The target is acyl-coenzyme A thioesterase 13 from Dinothrombium tinctorium.

Target sequence: MNAAPLDKLQVIRQICRMLVSTGKFDSCMNKVKIINVDSGRLRAEMVVGEEHTNFGGTLHGGMVASLVDYTSSLALVTDDLQQTGFSVDLNVTFVNSANVGDCLVLDAQTVKRGKSLAYLDVSIFHKETKKIIALGKQVKYTGNNGG

Starting minibinder sequence: EETLTFDEDQTTVSVTADLLLGVRVTITARRDTPSPNARLTVEVEVEKESDDEDDEVKVYIFIFDGDGIMALVIIQTNKTYYAFVIQ

The two are predicted to dock like this:
Amino acid sequence: MNAAPLDKLQVIRQICRMLVSTGKFDSCMNKVKIINVDSGRLRAEMVVGEEHTNFGGTLHGGMVASLVDYTSSLALVTDDLQQTGFSVDLNVTFVNSANVGDCLVLDAQTVKRGKSLAYLDVSIFHKETKKIIALGKQVKYTGNNGG
Amino acid sequence: EETLTFDEDQTTVSVTADLLLGVRVTITARRDTPSPNARLTVEVEVEKESDDEDDEVKVYIFIFDGDGIMALVIIQTNKTYYAFVIQ
Repeated sequence: MNAAPLDKLQVIRQICRMLVSTGKFDSCMNKVKIINVDSGRLRAEMVVGEEHTNFGGTLHGGMVASLVDYTSSLALVTDDLQQTGFSVDLNVTFVNSANVGDCLVLDAQTVKRGKSLAYLDVSIFHKETKKIIALGKQVKYTGNNGG
Repeated sequence: EETLTFDEDQTTVSVTADLLLGVRVTITARRDTPSPNARLTVEVEVEKESDDEDDEVKVYIFIFDGDGIMALVIIQTNKTYYAFVIQ
């Protein structure tokens, strides 16, 4: 059979589709849409749903941290599809709240890839107003010496 | 994207696909038993139809422990990708 070719954005979208379909934790990312990718960079969007909020009705801080982890990890994958790594440090600064119906932009990038560690940044802001919702950083262990 | 699907009683499914630039791949998925939750193994064979040598072909295999979809095979030829879903 003749296989249809894909570009990198389509590949990343396919990976996300699989991740949210497993019934595991990443299922909560099912409303995240991948908008653009480049090597080590990823832009995504998500409209805040009721399921993402805390008891007070605003975007849950745990969900924000999870979005930082998810999108920064995907940004690293855009650089090397085999690089999944695991988190060493995850830091989130919560700047403004977000409400149901708000459209968030998530800009993730790989700041540096060393021999064993990758340093990643994420900015989350409201699409319409440009208000910063959160600023995140992650360090991931990616090193394995090939044998 | 292309899909390989196990019928109820199958333990092996395979496809051979022609990619751009004269590259042919054969993807074979095997499960231990004809159970939808059986352990899955995936093999990919890559062959070129011409004597042109160059261009890496990279294969990425993602196996999932979840409902329905069992694996995703990504094949990269330069900046072009191909995806095969196993379910």

All structures here are predicted, and the effect of each mutation on binding is computed rather than measured.

E1→Q/L19→M predicted binding outlook: likely neutral. In the binder's N-terminal loop, Q1 keeps the hydrogen bond to target Q14 but has no charge to sustain the salt bridge with target R17. On strand 2, M19 rests against target A3, which L19 only grazed, while binder L20 and F84 lose touch with target P5 and A3, respectively. These changes either cancel or matter little, and the starting design remains the reference.

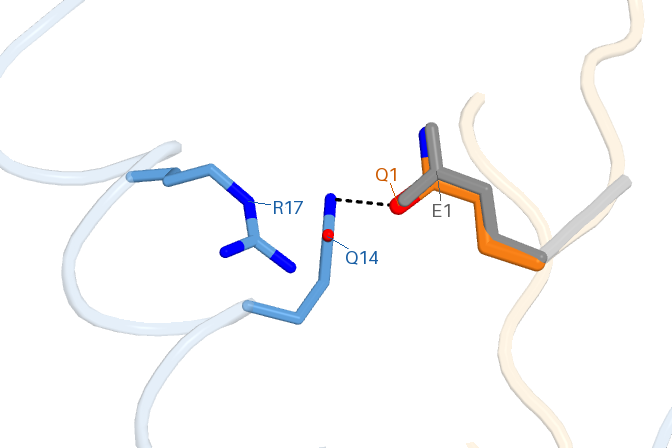
Binder E1→Q beside target Q14 and R17, with the old side chain in gray, the new one in orange and target residues in blue. In every panel, a dashed line is a polar contact in that particular model; only those that persist from model to model count as bonds in the text.

Mutant E2→K/Y81→F; predicted target binding is diminished. K2 on strand 1 still lies against target M1. F81 on strand 7 keeps the backbone hydrogen bond to target L6 and the packing against target L6, D7, K8, V11 and L81. Binder L20 leaves target P5, but that also happens in the neutral first mutant, so the contacts do not explain the decline. The charge reversal or the missing hydroxyl could be responsible, and neither mutation is kept.

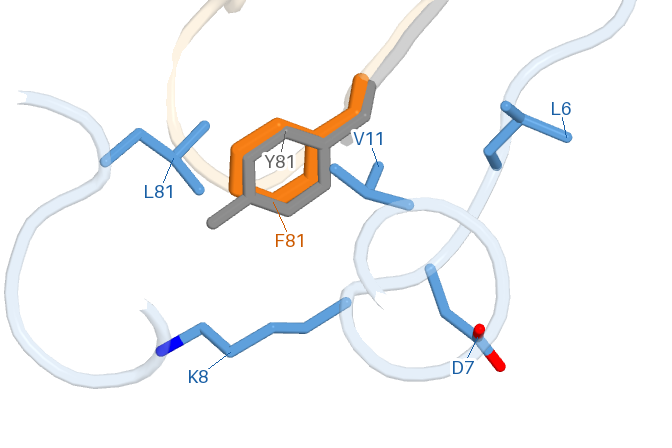
Binder Y81→F among target L6, D7, K8, V11 and L81.

Introduced into the binder, Y81→N gives a predicted affinity that is severely compromised. The binder can no longer be placed reliably on the target. In the reference, the tyrosine spans target L6, D7, K8, V11 and L81, a surface that a small polar asparagine probably cannot cover. This single mutation marks binder position 81 as a likely anchor, and Y81 stays.

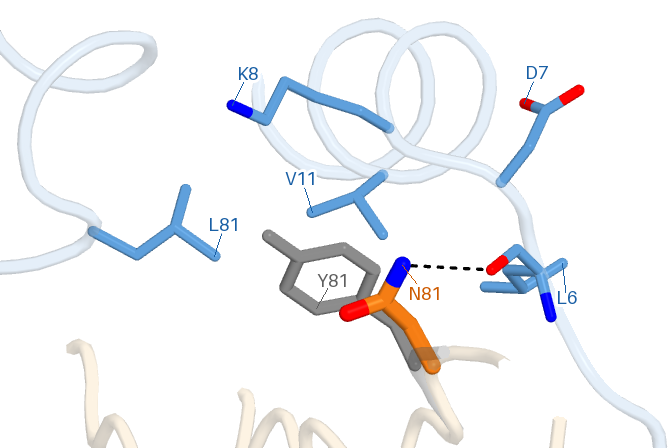
Binder Y81→N with target L6, D7, K8, V11 and L81.

With A17→G/Y60→Q/L72→E/Y81→F applied, binding to the target is predicted to be sharply reduced. No dependable complex emerges, leaving only the old contacts to interpret. Y60 on strand 5 covers target L81 and Q82, and L72 on strand 6 sits against target Q14, I15 and M18. Glutamate would bring a charge to that largely nonpolar helix face, and glycine may loosen strand 2. These effects cannot be separated from the loss of the Y60 ring or the Y81 hydroxyl, and the set is dropped.

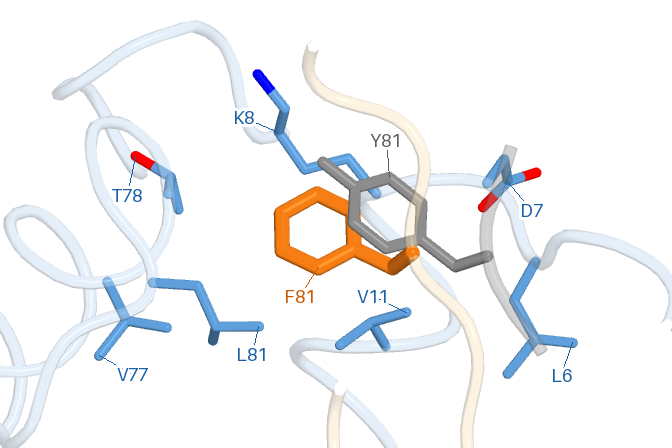
Binder Y81→F surrounded by target L6, D7, K8, V11, V77, T78 and L81.

Computed for E2→A/F64→L/G66→N/A71→L: much weaker binding to the target. On strand 5, F64 reaches target M18 and T22, whereas the smaller L64 retains only the methionine. N66 in the following loop and L71 on strand 6 lose their predecessors' glancing contacts, though A2 still meets target M1. Among other shifts, binder D18 loses its backbone hydrogen bond to target A3. Thinner coverage of the target helix is one plausible cause, and the reference stands.

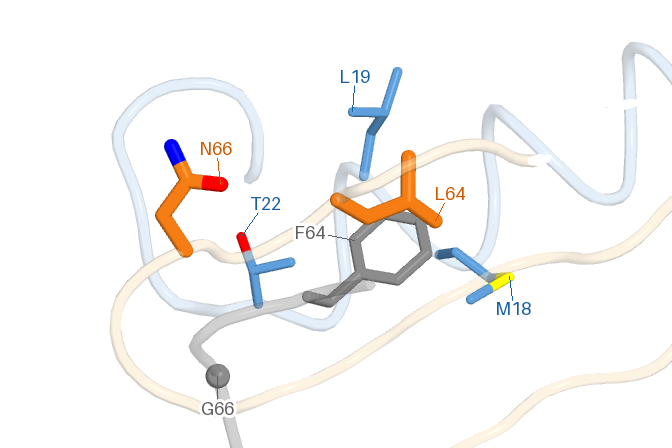
Binder F64→L/G66→N near target M18, L19 and T22.

Swap in G66→P/L72→G and the design ends up a far weaker binder in the prediction. Without a side chain, position 72 gives up target Q14 and I15 and only skims target M18, while P66 loses a faint contact with target T22. Binder I74 picks up target I15, apparently without making up the difference. A gap at the helix face is a likely cost, although glycine and proline may also disturb the binder's backbone. Both are discarded.

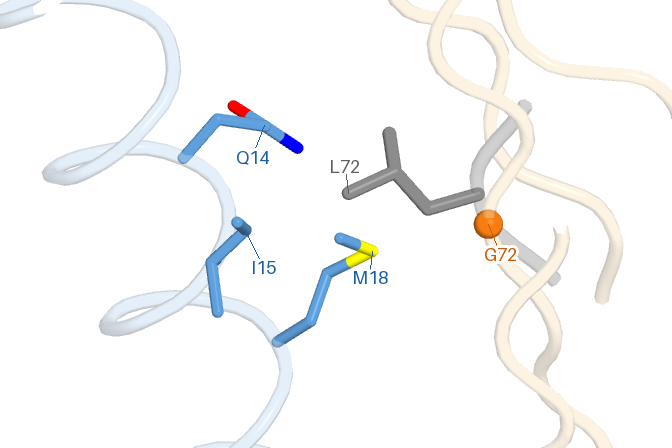
Binder L72→G opposite target Q14, I15 and M18.

E2→F/D18→V/L72→W/Y82→F predicted binding outlook: likely strongly negative. The bound arrangement is too uncertain to read. In the reference, E2, D18 on strand 2 and Y82 on strand 7 all hold the target's N-terminal segment, between M1 and P5. The mutations may disturb that grip, or tryptophan may be too bulky for the leucine's place against the helix. None is carried forward.

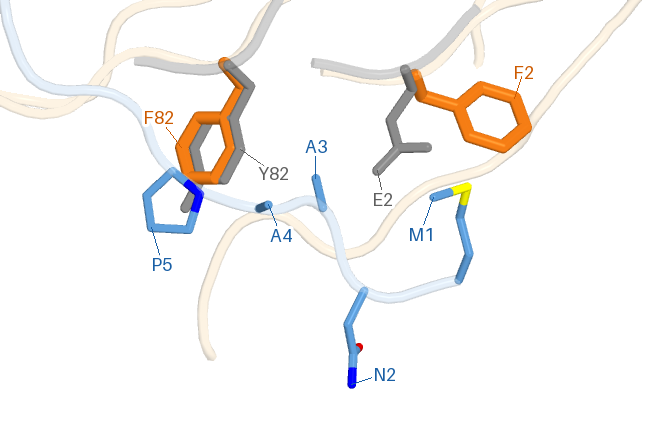
Binder E2→F/Y82→F along target M1, N2, A3, A4 and P5.

Mutant A29→G/D67→R; modelled target binding is enhanced. Neither G29 on strand 3 nor loop residue R67 makes a lasting contact, although D67 brushed target S21 and T22. Elsewhere, binder F64 extends to target L19, and binder M70 replaces I69 against target M18. The E1 salt bridge and the L20 contact disappear from the binder. The benefit may be indirect, through a better seating against the helix, and cannot be assigned to either mutation alone. This mutant becomes the reference.

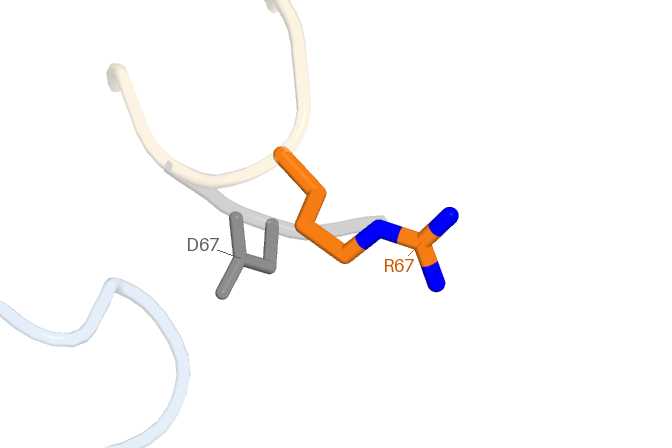
Binder D67→R, with no target residue near enough to draw.

Introduced on strand 5, F62→M gives a computed affinity that is improved. The phenylalanine touched target I15, L81 and Q83, and of these the methionine keeps only I15. Binder I74 now also reaches target I15, and binder E1 regains its salt bridge with target R17. A flexible nonpolar chain may let its neighbors settle against the helix, even while touching less itself. M62 joins the reference.

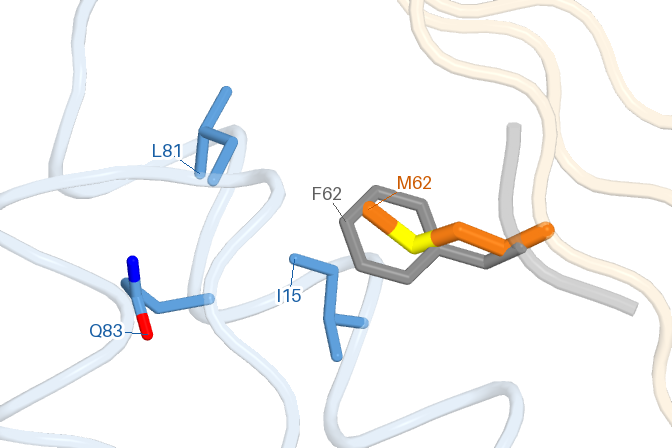
Binder F62→M beside target I15, L81 and Q83.

With S35→D/K48→R/E53→P/K79→D applied, binding is expected to be maintained. Binder loop positions 35 and 53 and strand 4 position 48 have no stable contact before or after, and loop position 79 loses only a marginal one with target L6. Their small part in the interface probably explains the tolerance. The reference is unchanged.

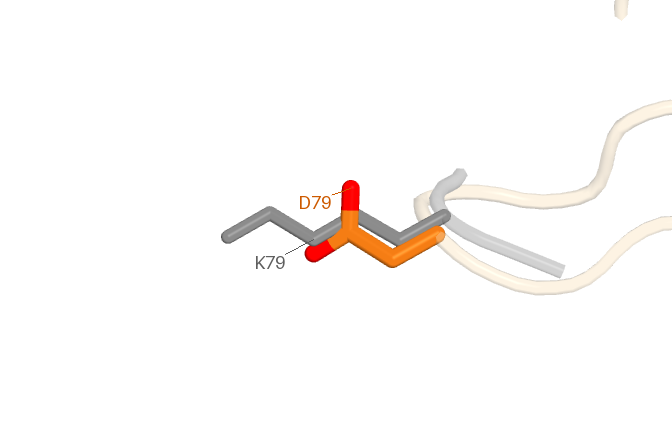
Binder K79→D, with no target residue in drawing range.

Computed for E53→P alone: unaltered binding to the target. Neither glutamate nor proline engages the target from this loop. Binder M62 gains a contact with target L81 to no evident benefit, and the proline is not adopted.

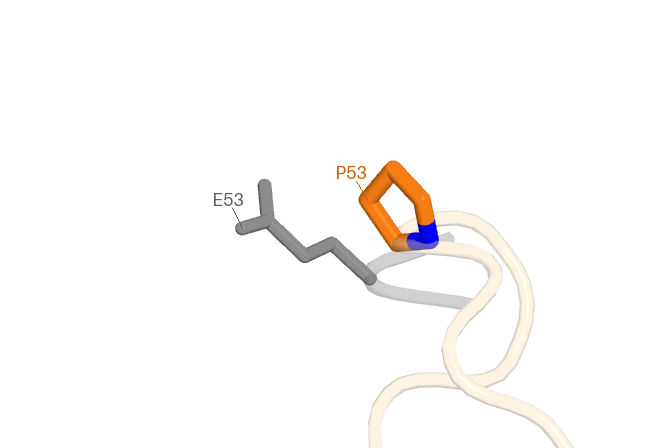
Binder E53→P, with no target residue close enough to show.

Swap in K79→D by itself and the binder is predicted to bind much like the reference. Lysine and aspartate both merely graze target L6, so charge seems unimportant at this edge of the site. K79 is retained.

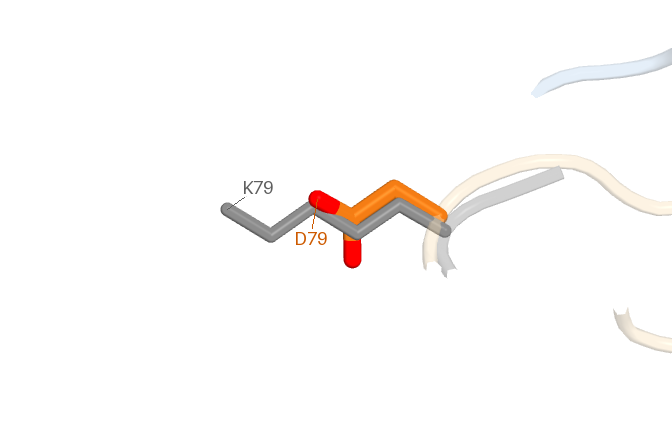
Binder K79→D, too far from any target residue for one to be drawn.

T33→S/M70→K predicted binding outlook: likely neutral. Binder loop position 33 stays out of the interface. On strand 6, K70 leans on target M18 as the methionine did, presumably through the nonpolar part of its chain. Binder D65 gains a backbone hydrogen bond to target K24, but this brings no clear advantage and the reference holds.

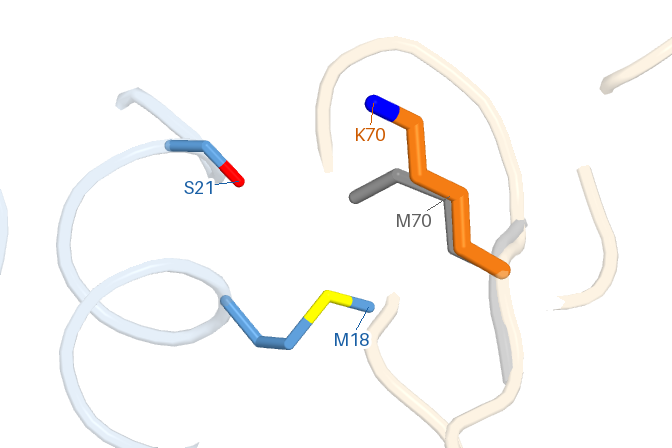
Binder M70→K next to target M18 and S21.

Mutant E1→G/D65→E/M70→K/I74→V; predicted target binding is enhanced. G1 gives up the salt bridge with target R17 and lightly touches target L6. On strand 6, V74 keeps target V11 but releases target I15 and L81, while K70 maintains the contact with target M18. E65 on strand 5 makes a backbone hydrogen bond to target K24, and binder R67 now lies against target T22 and G23.

The hydrogen bond and K70 also appear in the preceding neutral mutant, so they seem insufficient on their own. The closer fit of R67 at the end of the helix may contribute, though no mutation is isolated. All four enter the reference.

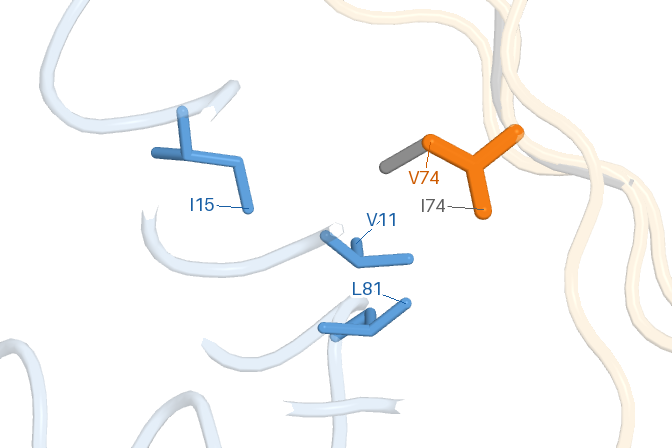
Binder I74→V facing target V11, I15 and L81.

Introduced together, A17→E/K70→T/L72→Y/V74→F give a modelled affinity that is badly compromised. E17 gains packing and a hydrogen bond to the backbone of target N2, and F74 adds target I15. However, T70 leaves target M18, and Y72 loses target Q14 and I15. Binder E2, V15 and T16 all let go of target M1. The larger rings may crowd the helix face, or E17 may displace the target's N-terminus. The set is rejected.

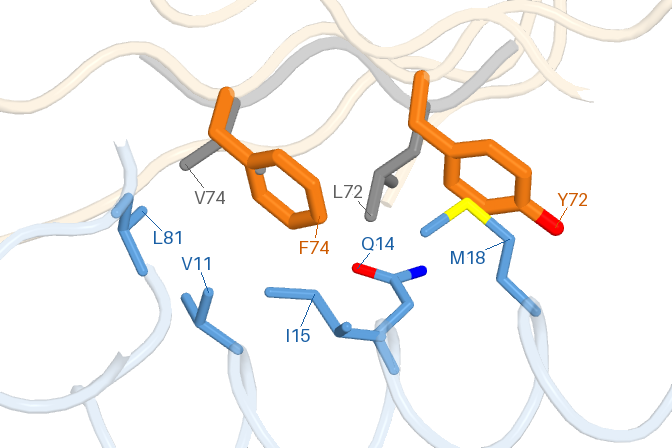
Binder L72→Y/V74→F with target V11, Q14, I15, M18 and L81.

With D18→N/M62→F applied, predicted binding is maintained. N18 preserves the backbone pairing with target M1 and A3 and adds a hydrogen bond to target N2, while F62 touches target I15 and L81. Methionine's earlier advantage may depend on its surroundings, or N18 may offset its removal. The reference keeps D18 and M62.

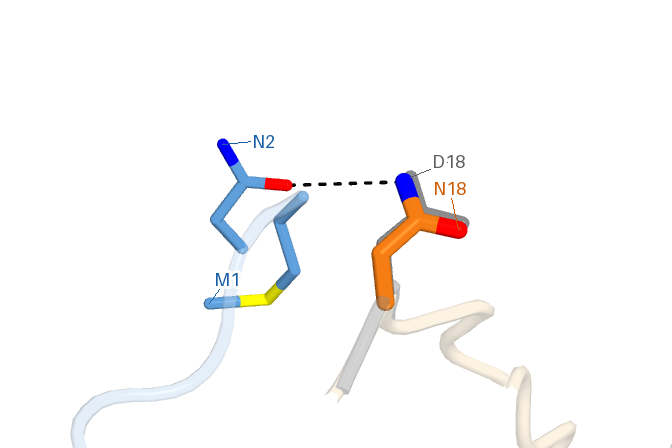
Binder D18→N alongside target M1 and N2.

Computed for A17→L/M62→E/A71→Y/V85→S: far weaker binding to the target. E62 abandons target I15 and only skims target L81 and Q82. On strand 7, S85 loses most of the valine's contact with target M18, and Y71 engages that residue no better than alanine did. L17 meets target M1 and binder F64 reaches target I15, but the backbone hydrogen bonds from binder T16 to target M1 and from binder D18 to target A3 break. Polar residues facing a nonpolar helix and frayed backbone pairing are both plausible causes. The mutations are not kept.

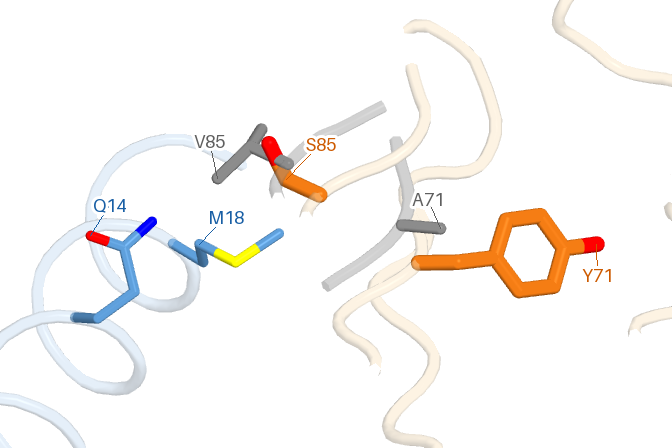
Binder A71→Y/V85→S near target Q14 and M18.

The best design overall carries E1→G/A29→G/F62→M/D65→E/D67→R/M70→K/I74→V. It has a confidently modelled interface and is predicted to bind far better than the starting design.

Final sequence: GETLTFDEDQTTVSVTADLLLGVRVTITGRRDTPSPNARLTVEVEVEKESDDEDDEVKVYIMIFEGRGIKALVVIQTNKTYYAFVIQ

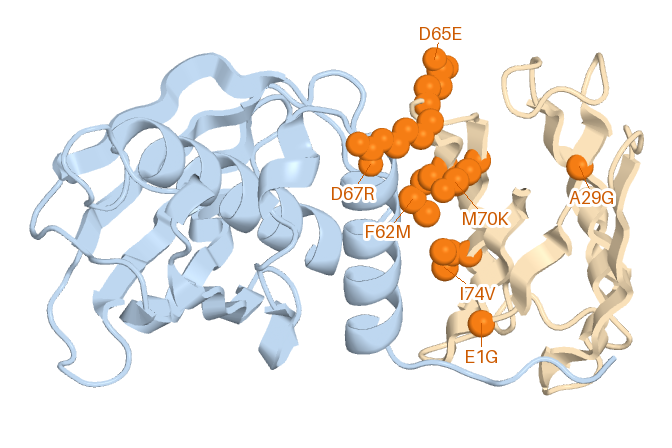
The final complex, with the target in pale blue, the binder in pale orange and the side chains that differ from the start as orange spheres.

The predictions favor a binder that holds the target's N-terminal segment and covers the helix that follows it. Binder T16 and D18 pair with that segment through backbone hydrogen bonds, while E2, V15, T80, Y82 and F84 pack around it. Binder Y81 is the best-supported anchor: it appears to need a large aromatic side chain, and tyrosine is the safest choice. Binder Y60 covers the adjacent target L81 and Q82.

Along target V11, I15, M18 and L19, the favored binder side chains are nonpolar and suitably sized: methionine at 62 (phenylalanine is tolerated), phenylalanine at 64, leucine at 72, valine or isoleucine at 74, and valine at 85. Binder position 70 accepts a long chain, either methionine or lysine, and E65 and R67 extend the interface to target T22, G23 and K24. The salt bridge to target R17 appears dispensable, and the mutations tried at binder 33, 35, 48, 53 and 79 offer no evident gain.

The clearest thing to avoid is a small polar residue at binder 81. On evidence from combined mutations only, the predictions also disfavor glycine, glutamate or bulky aromatics at 72, polar replacements at 62 and 85, a smaller residue at 64, and changes that loosen the backbone pairing with the target's N-terminus.